Engineer: The target is a bacterial PIN domain nuclease: MIHLDTHVLAWLAGGHQSRIPAPVLDRIESEQVTYSPMARLELSYLHEIGRIAHPADRVLSHLRRTIGAGEDGTAFPDVVEEACRLEWTRDPFDRLIAAQAIAAGCPLATGDRILREALPDHTVWGPTSQK

The starting nanobody, numbered sequentially, is: EVQLLESGGGEVQPGGSLRLSCAASGFRMSIQQLSWYRQAPGKQREWVSYITKFGDTGYAESVKGRFTISRDNAKNTLYLQMSSLRAEDTAVYYCAKEDLNLLPEDDDEAYLVWGQGTLVTVKP

Predicted starting complex, target first:
């Protein structure tokens, strides 16, 4: 099972697989794809501020139909308990999305350098991590 | 860049069979829902079949039991096995990848990426 951050969800929905590194695409192909409810909230926020054209429900229904992406059901108090340990970030979206993946026992696919540097054992990305 | 290339069309007698292929490049079809569409002369393009990431399939009522969608992920190729062909199956057949337009323009519709198509002609 692999968690996707909000950017990866948006890129897949928009048909931009070329923005996603091969190691992540390999896992998306072979594993159940999941995301945090906090990523759903972030997609809703991005739509509210005009950054994406579709409501979060439209984007996520599309991904459920096309790639089988599902929402992670780990209990929110457990996610928050994990998030409290991630003191290196003040971004509530990144913090809770990363905490969701850790609490679920799954890696997070993210291109975010701060997340990858802080959580090398809990994140997966592509060729830029080869150095 | 994304490219889809259909092949395998041709002329066939009623009751005959054909296998269409769709070779993909620029994306992995294994992690995408894919579809076949067709367009008969003078008609709108219509949906024929889909296959999901997990191999779940669906068919238009007009082709159920006669057409089978499949794919080979190692070759990045989608197939449509057509049997018991009828004159009304004469059309240009397209494979398609469904993407959302996420740009902040007034376009809420799903957006299809498809190839040039391959002509299937079923003789009268």

Analyst: All structures and binding outcomes here are computed predictions, not measurements.

Engineer: I'm worried R28N might wreck binding. Should I be?

Analyst: Yes, predicted binding is far worse. In CDR1, R28 forms salt bridges with target D26 and E29, lies against L25 and makes a backbone hydrogen bond to Q17. With short, neutral asparagine, no reliable complex emerges, suggesting that arginine's reach and charge matter.

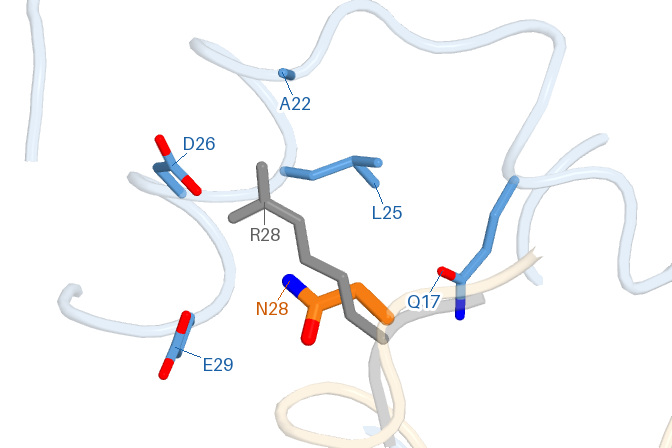
R28N (old side chain gray, new orange) with target Q17, A22, L25, D26 and E29 in blue. In every panel, a dashed line is a polar contact in that particular model; the text counts only contacts that most of the models share.

Engineer: Is S30K an upgrade over the parent?

Analyst: No, it's a predicted downgrade. Lysine still touches target E29 but loses serine's hydrogen bond to it, and no salt bridge forms despite the opposite charges.

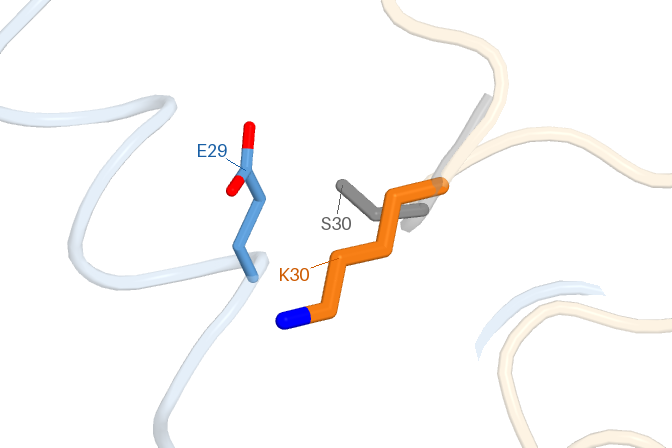
S30K with target E29.

Engineer: Does binding survive L102R/L103V intact?

Analyst: No, it is expected to weaken. In CDR3, L102 rests against target A10, G14 and H54 and pairs backbones with A53, which binder L103 grazes. Neither replacement holds a stable contact, and their effects can't be separated.

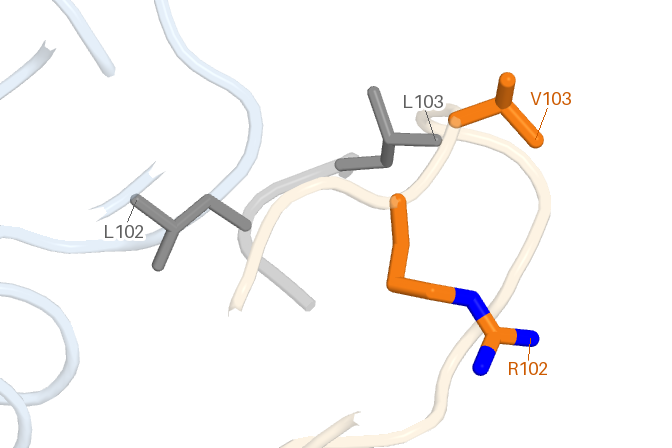
L102R/L103V, with the old binder overlaid on the new pose.

Engineer: How does E98Q/L100Y alter recognition?

Analyst: Predicted recognition worsens sharply, leaving no dependable pose. Binder E98 only skims the target, but L100 nestles among target A13, H54, V59 and H62. Tyrosine may be too bulky there, though losing E98's charge could contribute.

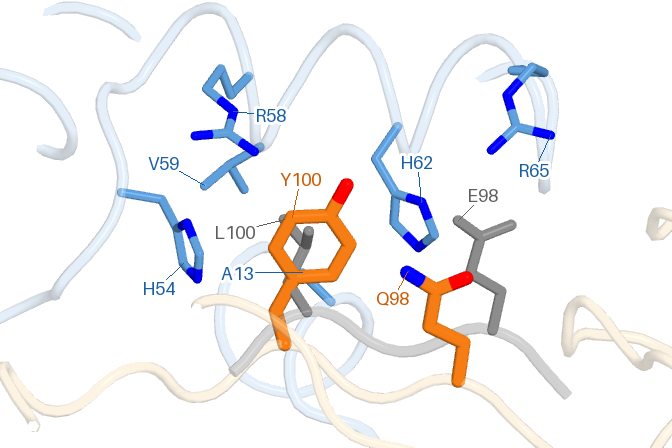
E98Q/L100Y with target A13, H54, R58, V59, H62 and R65.

Engineer: Should I worry about Q33G?

Analyst: No, it seems to leave predicted binding alone, and the parent stays. Glycine preserves this CDR1 position's backbone hydrogen bond with target T66, which needs no side chain. Binder Q32 picks up the lost packing against that threonine.

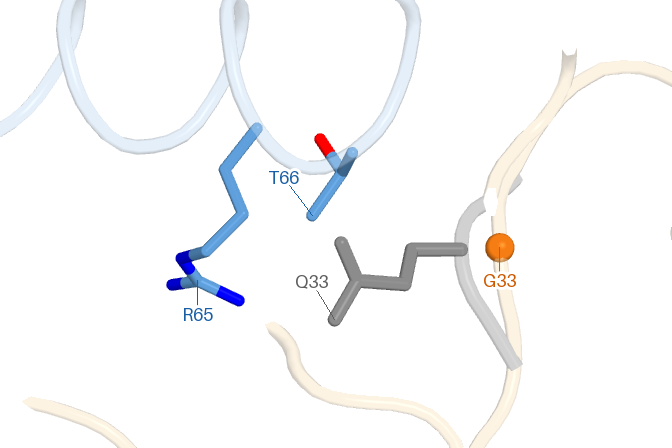
Q33G with target R65 and T66.

Engineer: Is Q32L an upgrade?

Analyst: Yes, it's a predicted upgrade and becomes the parent. The CDR1 glutamine brushes target Q17 and T66, and leucine adds a light touch on I67. A nonpolar side chain may suit that neighbour, but such faint contacts explain little.

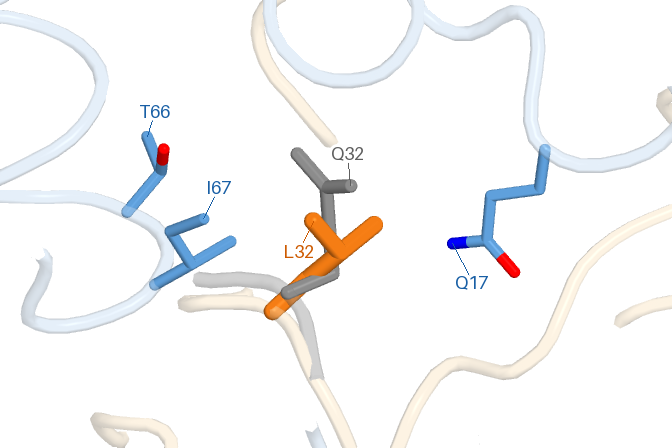
Q32L with target Q17, T66 and I67.

Engineer: Does binding survive E109L?

Analyst: Yes, it's predicted to stay about the same, so the parent stands. Both CDR3 residues lean on target H54 and make a backbone hydrogen bond to it, so the charge seems dispensable.

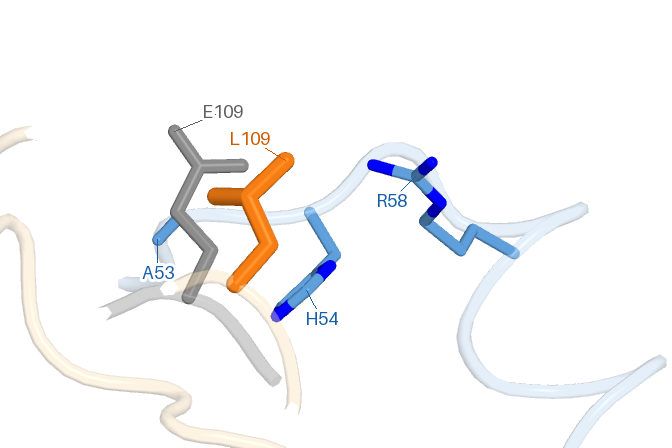
E109L with target A53, H54 and R58.

Engineer: How does Q33L/L100D change recognition?

Analyst: Modelled recognition worsens, and the pose shifts. Binder L33 retains the backbone bond with target T66. Aspartate at 100 hydrogen-bonds to target H62 and touches G15, but gives up leucine's contacts with A13, H54 and V59. Charge probably suits that partly nonpolar patch poorly, although this step isolates neither edit.

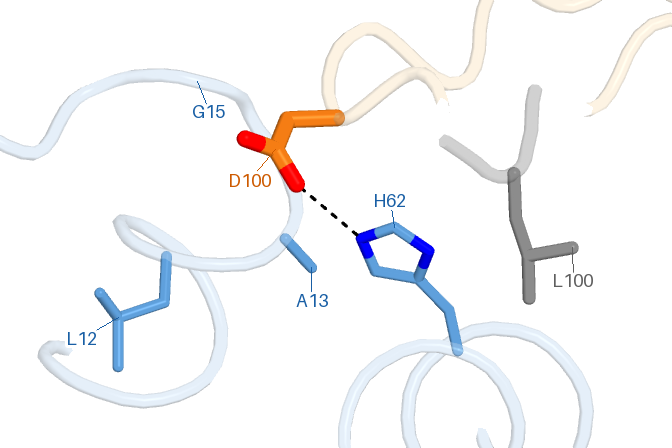
L100D with target L12, A13, G15 and H62, the old binder overlaid on the new pose.

Engineer: Might I31L/L103W damage binding?

Analyst: Yes, binding is predicted to worsen. Binder position 31 trades target Q17 for L25 while keeping I28 and E29. Tryptophan reaches target A10, R51 and I52, where leucine only grazed A53. The added contacts don't explain the decline.

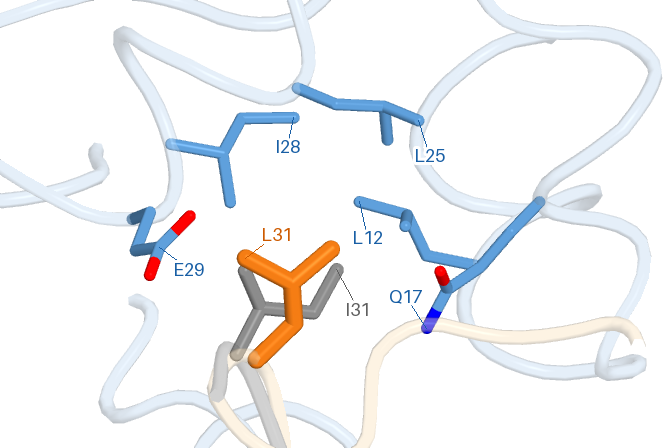
I31L with target L12, Q17, L25, I28 and E29.

Engineer: Does Q33H/E98T improve on the parent?

Analyst: No, it's a computed downgrade. Histidine adds contacts with target R65, I67 and the G68 backbone, but threonine loses the salt bridge that binder E98 makes to target R65 in this parent. That loss may outweigh the gains, or histidine may itself fit poorly.

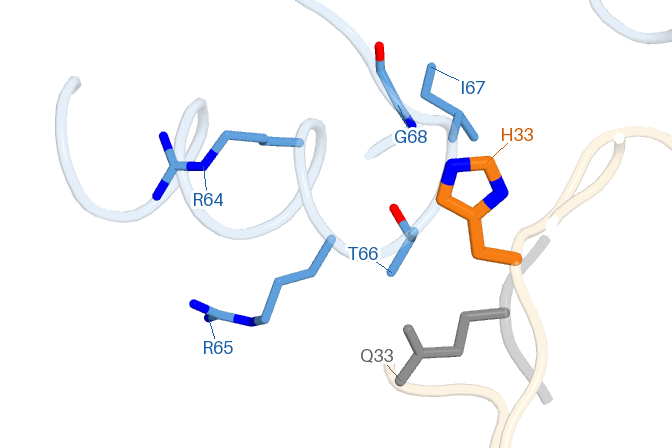
Q33H with target R64, R65, T66, I67 and G68.

Engineer: Does binding come through S30G/Q33R intact?

Analyst: Yes, and it's predicted to improve, making this the parent. Glycine gives up the hydrogen bond to target E29. Arginine keeps the backbone bond with target T66 and lies against R65 despite their like charges. Its long chain may add useful packing, or glycine may let CDR1 settle differently, but neither earns sole credit.

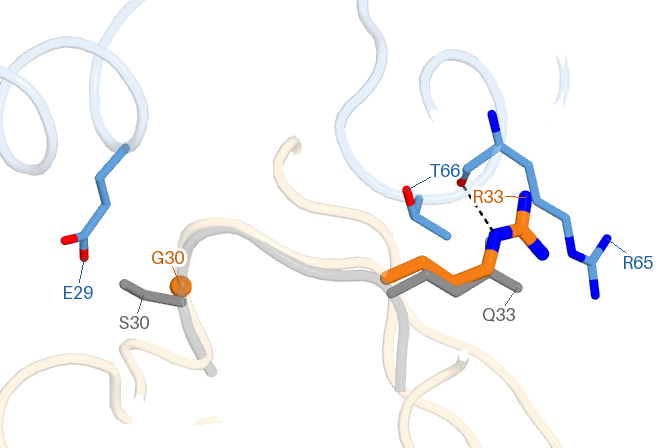
S30G/Q33R with target E29, R65 and T66.

Engineer: What does L102P/L103D do to recognition?

Analyst: Predicted recognition improves, and both edits carry forward. The leucines' contacts with target A10 and A53 disappear, and neither newcomer engages steadily. Elsewhere, binder K53 gains a hydrogen bond to the target's I67 backbone, while binder F54 and N73 meet target E31 and E29, respectively. Since L102R/L103V also sheds contacts yet fares worse, the benefit may come from how proline or aspartate shapes the loop.

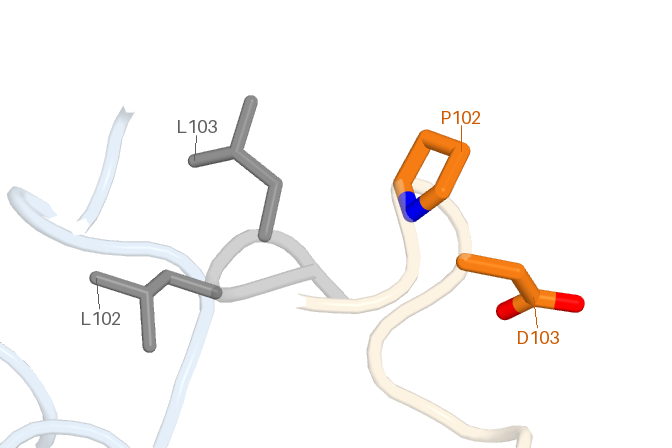
L102P/L103D, with the old binder overlaid on the new pose.

Engineer: Should I be concerned about R33H/D106Q?

Analyst: Yes, binding is expected to weaken. In CDR3, glutamine keeps aspartate's backbone hydrogen bond to target R58. Histidine holds target T66 but exchanges R65 for I67. Both steps with histidine here fare worse, though each includes another edit.

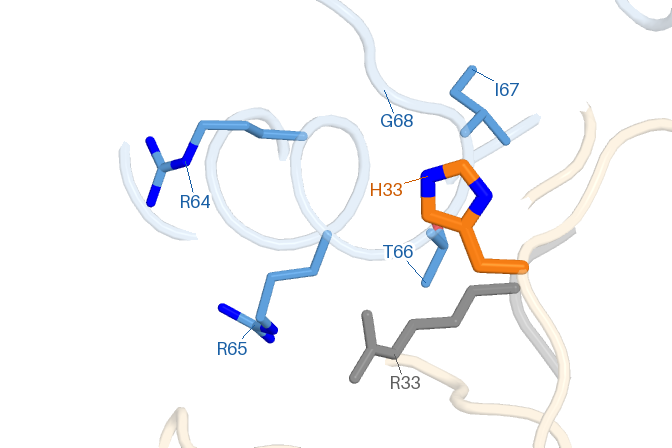
R33H with target R64, R65, T66, I67 and G68.

Engineer: Is F54T an upgrade?

Analyst: No, it's a predicted sideways move, and the parent stays. The CDR2 ring covers target S30, E31 and Q32, whereas threonine makes no lasting contact. Aromatic packing on this polar stretch apparently adds little.

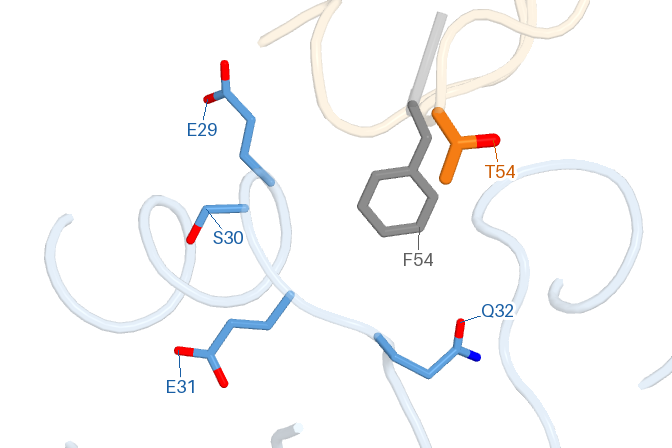
F54T with target E29, S30, E31 and Q32.

Engineer: Does binding survive R28A/L32Y intact?

Analyst: No, predicted binding weakens greatly. Tyrosine adds hydrogen bonds to target Q17 and the L12 backbone, but alanine loses the salt bridges to D26 and E29. Given the R28N result, the missing arginine is the likelier cause.

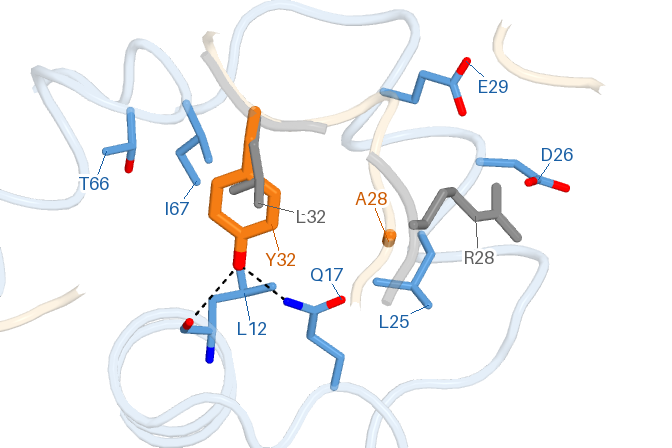
R28A/L32Y with target L12, Q17, L25, D26, E29, T66 and I67.

Engineer: Which design ranks highest overall?

Analyst: The one carrying S30G/Q32L/Q33R/L102P/L103D, predicted to bind far better than the start: EVQLLESGGGEVQPGGSLRLSCAASGFRMGILRLSWYRQAPGKQREWVSYITKFGDTGYAESVKGRFTISRDNAKNTLYLQMSSLRAEDTAVYYCAKEDLNPDPEDDDEAYLVWGQGTLVTVKP

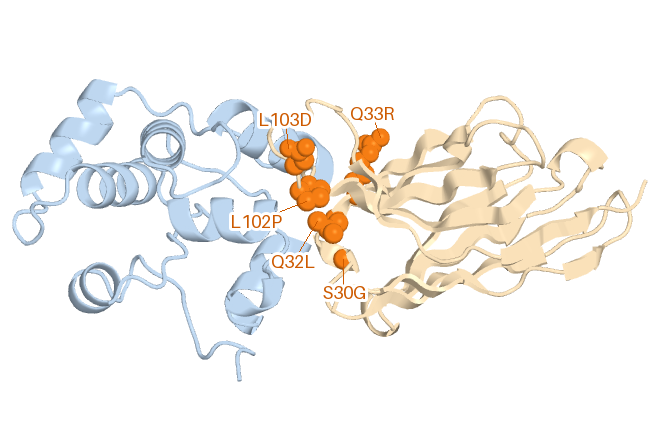
The final complex, with the target pale blue, the binder pale orange and side chains differing from the start as orange spheres.

Engineer: What does this target want from a binder?

Analyst: The predictions most clearly favor arginine at binder position 28, facing target D26 and E29. Nearby, nonpolar I31 sits against target L25, I28 and I67, and binder K53 hydrogen-bonds to the target backbone. In CDR3, paired edits point to leucine at 100, against target A13, H54 and H62, and glutamate at 98, opposite target R65.

They also favor leucine at binder position 32, glycine at 30 together with arginine at 33, and proline at 102 together with aspartate at 103. Positions 54 and 109 tolerate the replacements tried. Avoid removing binder R28, be wary of bulky or charged residues at 100, and don't assume that more contacts mean better predicted binding.